# Designing a minibinder against a plasmid stabilization protein

The target is a plasmid stabilization protein from Bacteroidota.

Target sequence: MDSDWTVLWTPRARTSYFTVLDYLHEDWTAKEIEQFINRVELVLKAIRKSPKLFPASKFNKKVRKAFIDKNNSLFYSANSYQNQITVLTFYDNRQNHQNFKI

Starting binder sequence: MKKKKFELEKIETTRKDEDGKEIIVDAAEIVDESKKKNKKKPRYYKVVELYYEPGSDFAKFQKIEIPAEKIEKIKKELGLKSVSDAIKELLQ

The two are predicted to dock like this:
């Protein structure tokens, strides 16, 4: 199976990723930070192999939500025309979903 | 009371691609405190790096593990004040 998918991160994804690292640094240990980083890597590798692995959002069919851990999810899109996966943002699973916008 | 068992230090730098164009690098250094027993320095410095390619608003991701011995050598040889400066040099 040829998986030449490019993974790109939006500015919002970059900012939210470092925001997660900051909050983990404040309240958690190096082990939890490493676990988060490793889980993100594993999820993105899985998405590269199967871009439609995770379900599409009911509010936007072009946006998919991948579970990272109990506190964090990753939103992404997959464009099969360009073989491009775009990481859109990280999201705190404990937030009120009615106010969340991509 | 548990105090900070690890360091998280953010590094902003630029480096050049093969065409000589500068790319912006946002990185975070994470010191591995799991090997701290009887230690004078950590075994590895872990850096997560988000970098921009020329002509793109989008970043790519890379995780790098750097042996502490390499960083300390660079720091000493260049007379740098901090581990972060030495990591910044290496990333350039």
């Amino acid at each position: 199976m040829d998986s030449d998918w490019t993974v790109l991160w939006t500015p919002r994804a970059r900012t939210s990723y470092f925001t997660v690292l900051d909050y983990l640094h404040e309240d958690w240990t190096a082990k939890e930070i490493e676990q988060f980083i490793n889980r993100v890597e594993l999820v993105l590798k899985a998405i590269r192999k199967s871009p439609k692995l995770f379900p599409a959002s009911k509010f936007n069919k072009k946006v998919r939500k991948a579970f990272i851990d109990k506190n964090n999810s990753l939103f992404y899109s997959a464009n099969s025309y360009q073989n491009q996966i775009t990481v859109l943002t990280f999201y705190d699973n404990r937030q009120n979903h009615q106010n969340f916008k991509i | 009371m548990k105090k900070k068992k690890f360091e998280l230090e953010k590094i902003e730098t630029t480096r050049k691609d093969e065409d000589g164009k500068e790319i912006i690098v946002d990185a975070a250094e994470i010191v591995d405190e799991s090997k701290k027993k009887n230690k004078k320095k950590p075994r590895y410095y872990k850096v997560v790096e988000l970098y921009y390619e020329p002509g793109s608003d989008f970043a790519k991701f890379q995780k790098i593990e750097i042996p502490a011995e390499k960083i300390e050598k660079i720091k000493k040889e260049l007379g740098l004040k901090s581990v972060s400066d030495a990591i910044k040099e290496l990333l350039q």

Every structure and binding outcome here is computed from a model of the interface, not measured.

## The binder's loop and hydrophobic face

Design 1. Does mutating the binder's aspartate 57 to asparagine improve predicted binding?

Result: No, it is roughly neutral, and the starting sequence remains the working design. Asp57 sits in a loop and only grazes target Pro11. The variant has no reliable pose, but the outcome suggests that this charge matters little.

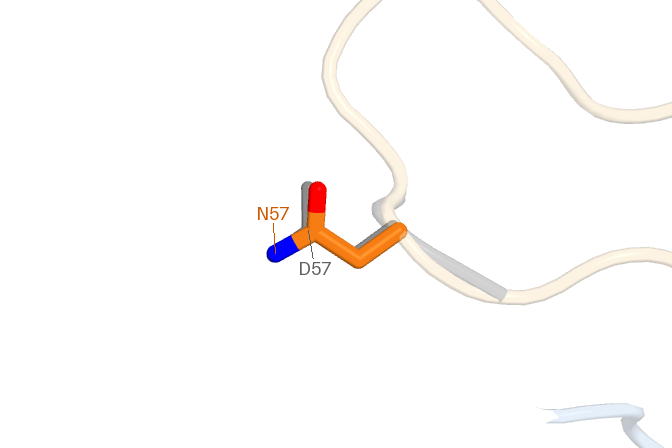
Aspartate 57 to asparagine, with the old side chain gray and the new one orange; target residues, blue in close-ups, are too distant to appear here. Throughout, dashed lines are the polar contacts of just the one model drawn; some don't hold up in repeat predictions, and the text doesn't count them.

Design 2. Do phenylalanine 6 to tyrosine and phenylalanine 61 to methionine together hurt or help predicted binding?

Result: They hurt. In the binder's first strand, Phe6 rests against target His25, Trp28, Thr29, Ala30 and Ile33. In its fourth, Phe61 meets target Trp9, Tyr17 and Glu41. The variant cannot be placed confidently, and neither mutation can be blamed alone.

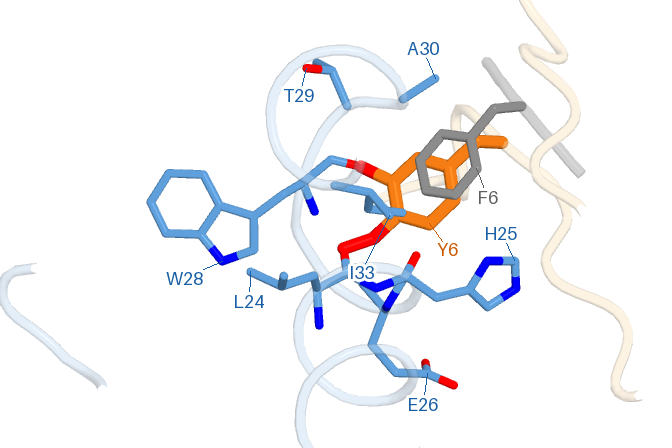
Phenylalanine 6 to tyrosine, near target His25, Trp28 and Ile33.

Design 3. Is leucine 50 to alanine a predicted gain, loss or wash?

Result: A loss. Leu50, in the third strand, packs against target Trp9, Arg14 and Phe18. The new pose is uncertain, but alanine is probably too short to cover this largely aromatic patch.

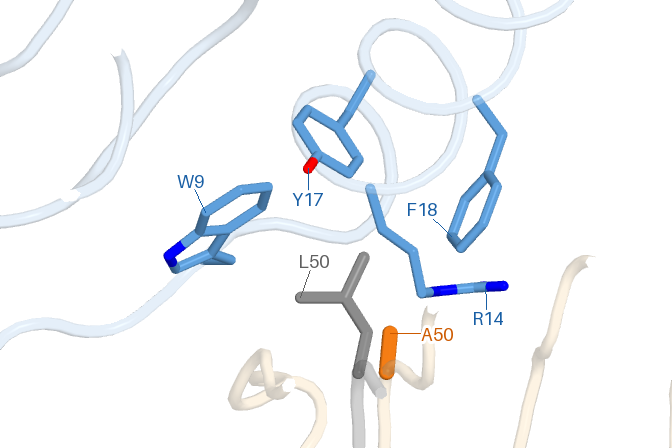
Leucine 50 to alanine, beside target Trp9, Arg14, Tyr17 and Phe18.

Design 4. Which label fits the predicted effect of phenylalanine 61 to valine: beneficial, detrimental or neutral?

Result: Detrimental. The mutation removes the ring that lies against target Trp9 and Tyr17. A short, branched valine plausibly cannot reach as far, though there is no dependable pose to confirm this.

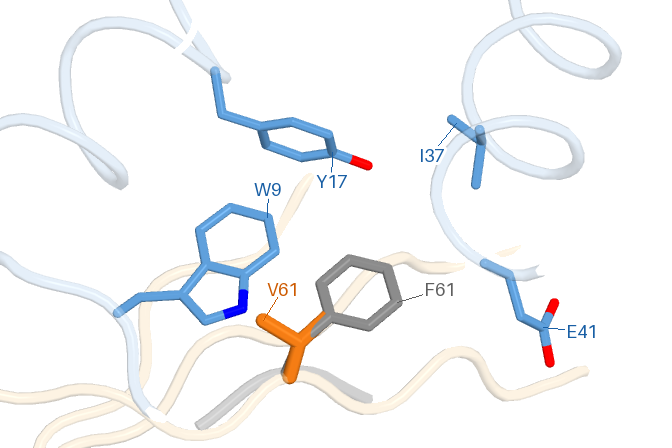
Phenylalanine 61 to valine, with target Trp9, Tyr17, Ile37 and Glu41.

Design 5. Is the phenylalanine 6 to leucine variant predicted to bind worse than the working design?

Result: Yes, worse. Leucine is still hydrophobic, so the target surface around His25, Trp28 and Ile33 may prefer a broad, flat ring. Leucine's own contacts are unresolved.

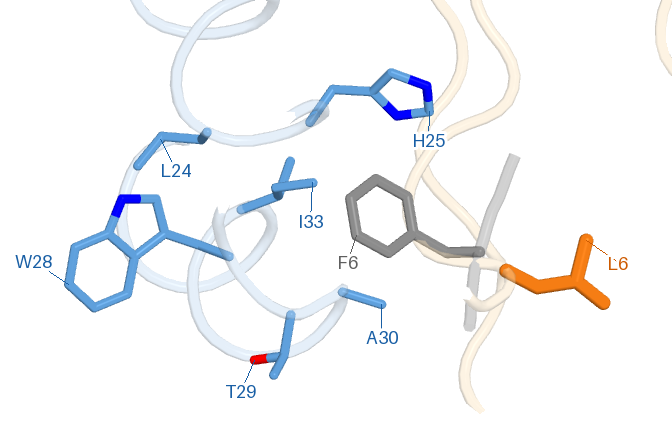
Phenylalanine 6 to leucine, near target His25, Trp28 and Ile33.

## Around target Leu8, Arg14 and Phe18

Design 6. Does phenylalanine 58 to tyrosine improve predicted binding?

Result: No, it is about neutral, so the starting sequence stays. Either ring in this binder loop lies against target Leu8 and Thr10, and the hydroxyl finds no evident partner. Some packing against target His25 and Glu41 disappears elsewhere without a clear cost.

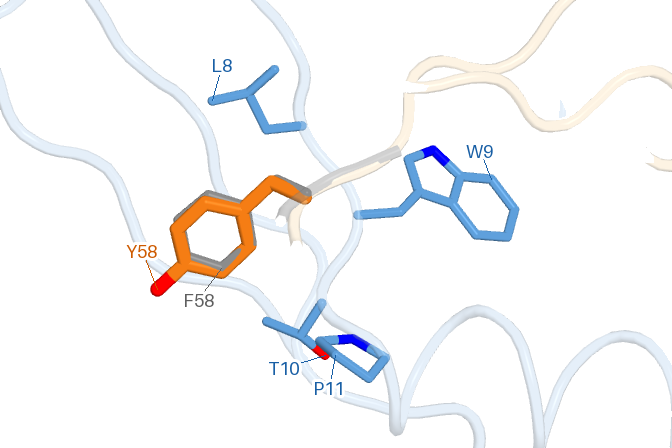
Phenylalanine 58 to tyrosine, beside target Leu8, Trp9, Thr10 and Pro11.

Design 7. Does phenylalanine 58 to leucine hurt or help predicted binding?

Result: It helps, and this becomes the working design. Leu58 keeps the contacts with target Leu8 and Thr10, while its binder neighbour Ala59 now touches target Arg14. A smaller hydrophobic side chain may let this stretch settle more snugly.

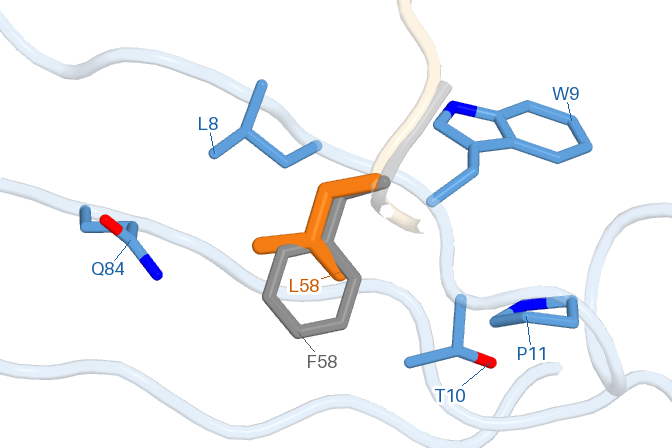
Phenylalanine 58 to leucine, with target Leu8, Thr10 and Gln84.

Design 8. A quick check on alanine 28 to aspartate: predicted gain, loss or wash?

Result: A large loss. Ala28, in the second strand, sits against target Phe18. The variant has no trustworthy pose. A likely reason is the cost of stripping water from a carboxylate to press it against a nonpolar ring.

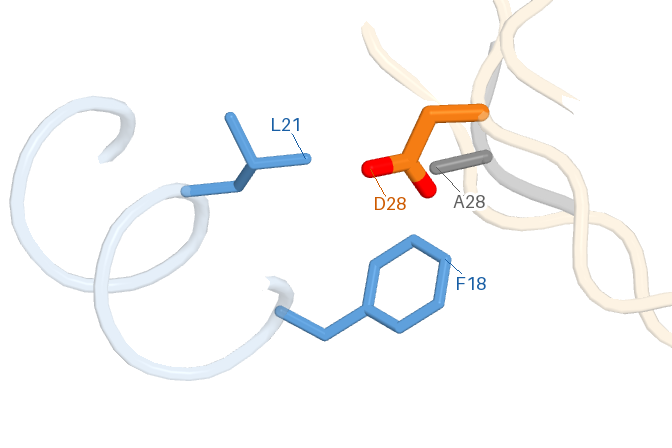
Alanine 28 to aspartate, near target Phe18 and Leu21.

Design 9. Are tyrosine 52 to glutamate and aspartate 57 to glutamate together predicted to be beneficial, detrimental or neutral?

Result: Beneficial, and both are carried forward. Where Tyr52 in the third strand leaned on target Arg14, Glu52 forms a salt bridge with it. Position 57 touches target Pro11 before and after, and binder Glu53 gains contact with target Leu8. The charge pairing is an attractive explanation, but neither mutation is tested alone.

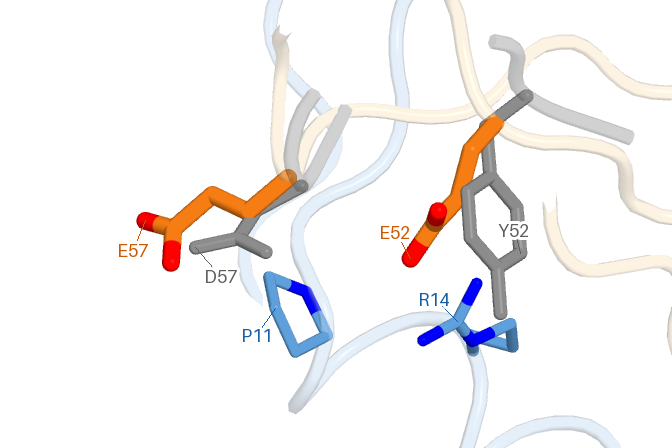
Tyrosine 52 to glutamate and aspartate 57 to glutamate, with target Pro11 and Arg14.

Design 10. Is the leucine 58 to threonine variant expected to bind worse than the working design?

Result: Yes, worse. Thr58 still meets target Leu8 but trades Thr10 for Trp9. Elsewhere, binder Asp26 stops packing against target Phe18, and binder Lys63 shifts its packing from target Glu41 to Ile37. Small, polar threonine probably covers the patch less well than leucine.

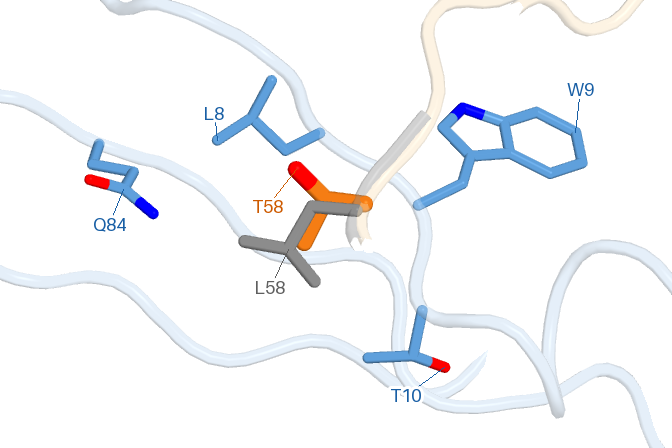
Leucine 58 to threonine, beside target Leu8, Trp9 and Thr10.

## Along the target's helices

Design 11. Do phenylalanine 6 to tyrosine and lysine 63 to valine improve predicted binding?

Result: No, they make it worse. Tyr6 keeps target Ala30 and Ile33 and gains Trp28, but loses Leu24, His25 and Thr29. In the fourth strand, Val63 touches target Ile37 and Glu41 but cannot reproduce lysine's hydrogen bond to Asn38 or salt bridge to Glu41. New polar contacts elsewhere do not appear to compensate, and either mutation could be responsible.

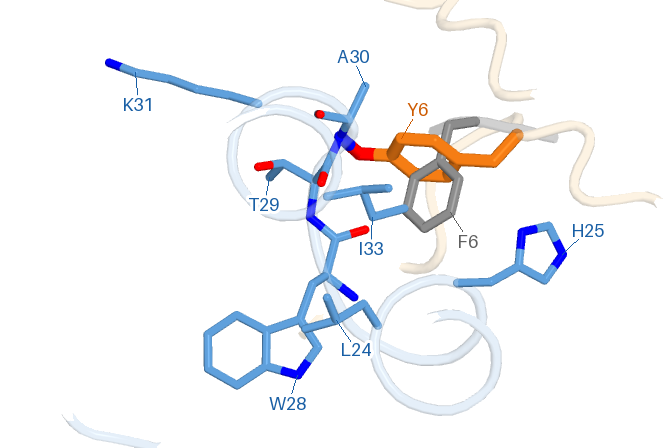
Phenylalanine 6 to tyrosine, with target His25, Trp28, Ala30 and Ile33.

Design 12. Does valine 48 to alanine hurt or help predicted binding?

Result: It hurts greatly. Val48, in the third strand, meets target Ile37. Trimming it may leave a gap between hydrophobic surfaces, although the variant's placement is too uncertain to show one.

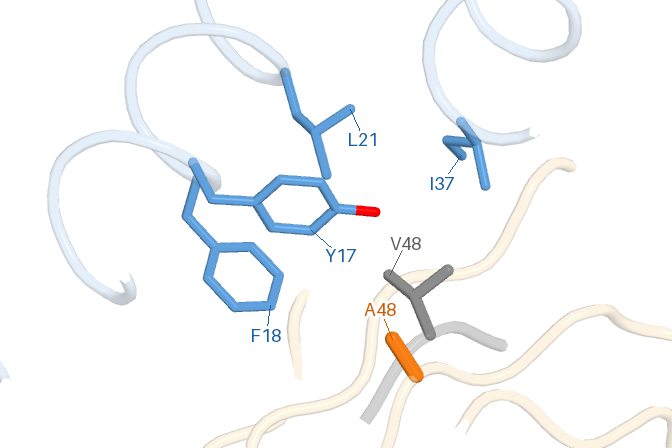
Valine 48 to alanine, near target Tyr17, Phe18, Leu21 and Ile37.

Design 13. Are lysine 46 to valine and leucine 50 to phenylalanine together a predicted gain, loss or wash?

Result: A large loss. One mutation removes the third strand's salt bridge to target Glu34, and the other adds bulk opposite target Trp9, Arg14 and Phe18. With two changes and no reliable pose, this design cannot tell us which matters.

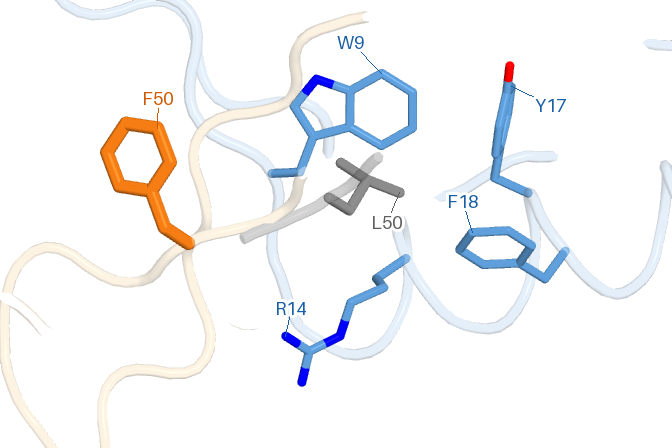
Leucine 50 to phenylalanine, laid onto the earlier design's pose, with target Trp9, Arg14, Tyr17 and Phe18.

Design 14. Which prediction fits lysine 10 to tyrosine: beneficial, detrimental or neutral?

Result: Neutral, so Lys10 stays in the first strand. Tyrosine replaces its salt bridge to target Asp22 with a hydrogen bond and adds packing against target Phe18, while binder Ile30 loses touch with target Ile33. These exchanges seem to cancel.

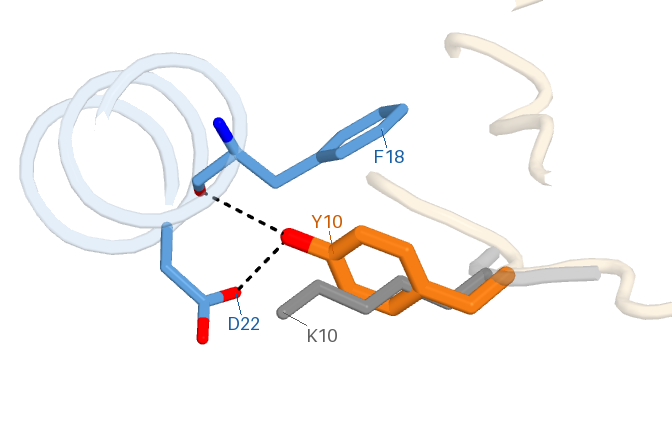
Lysine 10 to tyrosine, beside target Phe18 and Asp22.

Design 15. Is the glutamate 7 to serine variant predicted to bind worse than the working design?

Result: No, it is better, and Ser7 is carried forward. Either residue at this first-strand position only brushes target His25, and binder Ile30 loses its contact with target Ile33. The contacts do not explain the gain.

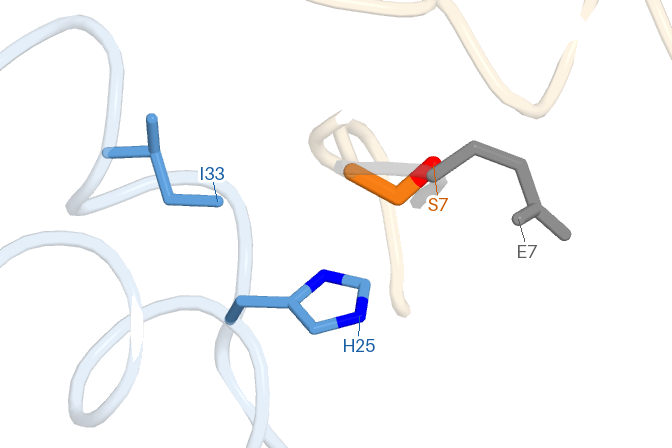
Glutamate 7 to serine, with target His25 and Ile33.

Design 16. Do lysine 46 to tyrosine and glutamate 57 to phenylalanine improve predicted binding?

Result: No, they make it far worse. Tyrosine cannot keep the salt bridge to target Glu34, and phenylalanine puts a large nonpolar ring in the loop beside target Pro11. No convincing pose emerges, and the two effects cannot be separated.

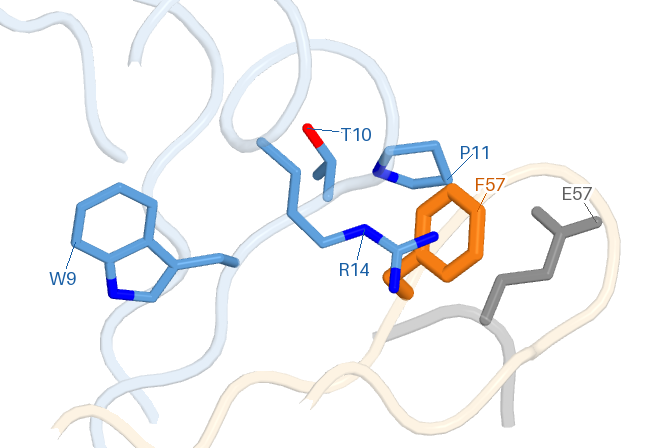
Glutamate 57 to phenylalanine, laid onto the earlier design's pose, near target Trp9, Thr10, Pro11 and Arg14.

Design 17. Does lysine 63 to histidine hurt or help predicted binding?

Result: It hurts greatly. His63 packs against target Ile37 and Glu41 and hydrogen-bonds to the latter, but the salt bridge and the bond to target Asn38 are gone. Despite contacts gained elsewhere, a shorter, mostly uncharged side chain seems a poor substitute for lysine.

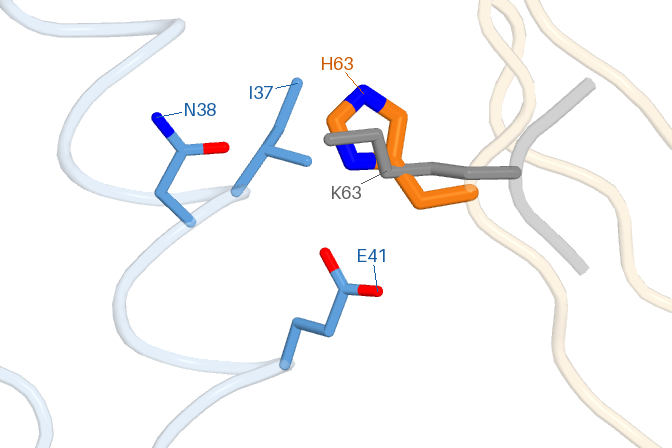
Lysine 63 to histidine, with target Ile37, Asn38 and Glu41.

Design 18. Are phenylalanine 6 to tyrosine and leucine 50 to phenylalanine together a predicted gain, loss or wash?

Result: A gain, and both join the working design. In the preceding model, Phe6 rests only on target Glu34. Tyr6 instead lies against target Trp28, Thr29, Ala30 and Ile33 and hydrogen-bonds to the backbone of target Leu21. Phe50 keeps leucine's partners and adds target Tyr17, plausibly filling the aromatic patch more fully. Binder Ile30 and Asp32 also pick up target Ile33 and Ala30, respectively.

Neither mutation earns the credit alone. Both appear earlier in losing pairs, so a poor result for a pair need not rule out its members.

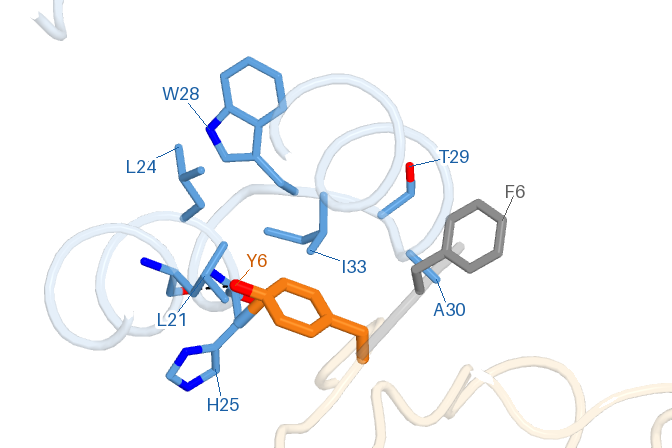
Phenylalanine 6 to tyrosine, near target Leu21, Trp28, Thr29, Ala30 and Ile33.

Design 19. Is lysine 46 to valine predicted to be beneficial, detrimental or neutral?

Result: Strongly detrimental, so Lys46 stays. Lysine packs against target Glu34 and pairs with its charge, whereas valine makes no lasting target contact. Binder Tyr6 also loses its hydrogen bond and its contact with target Trp28. This single mutation suggests that losing the salt bridge contributes to the outcomes of designs 13 and 16 too.

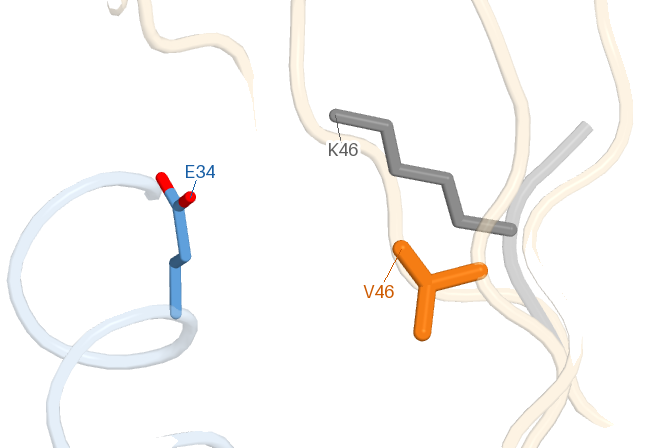
Lysine 46 to valine, beside target Glu34.

## The whole interface

Design 18 is the best overall, with a confidently modelled interface and far better predicted binding than the start. It carries phenylalanine 6 to tyrosine, glutamate 7 to serine, leucine 50 to phenylalanine, tyrosine 52 to glutamate, aspartate 57 to glutamate and phenylalanine 58 to leucine.

Final binder sequence: MKKKKYSLEKIETTRKDEDGKEIIVDAAEIVDESKKKNKKKPRYYKVVEFYEEPGSELAKFQKIEIPAEKIEKIKKELGLKSVSDAIKELLQ

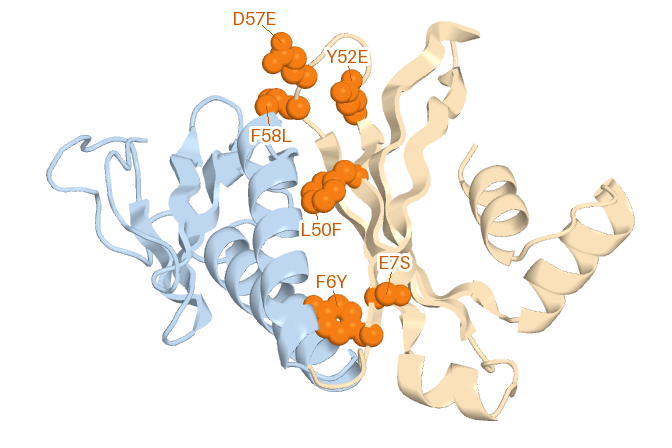
The final complex, with the target pale blue, the binder pale orange and side chains that differ from the start as orange spheres.

## What this target wants from a binder

The predictions favor a hydrophobic centre. Phenylalanines at binder positions 50 and 61 cover target Trp9 and Tyr17, while binder Ala28 and Val48 meet target Phe18, with Val48 also reaching target Ile37. Position 6 favors an aromatic ring near target Trp28 and Ile33. Leucine does best of the residues tried at 58, next to the backbone hydrogen bond between binder Ala59 and target Trp9.

Around that centre, they favor complementary charges: binder Lys46 for target Glu34, binder Lys63 for target Glu41 and Asn38, and probably binder Glu52 for target Arg14. The binder's Tyr6, Phe50, Glu52 and Glu57 are supported only as members of pairs, and Ser7 helps for no clear reason.

The predictions argue against shrinking the side chains at binder positions 6, 48, 50 or 61, placing an acid at 28 or threonine at 58, and replacing the lysines at 46 or 63.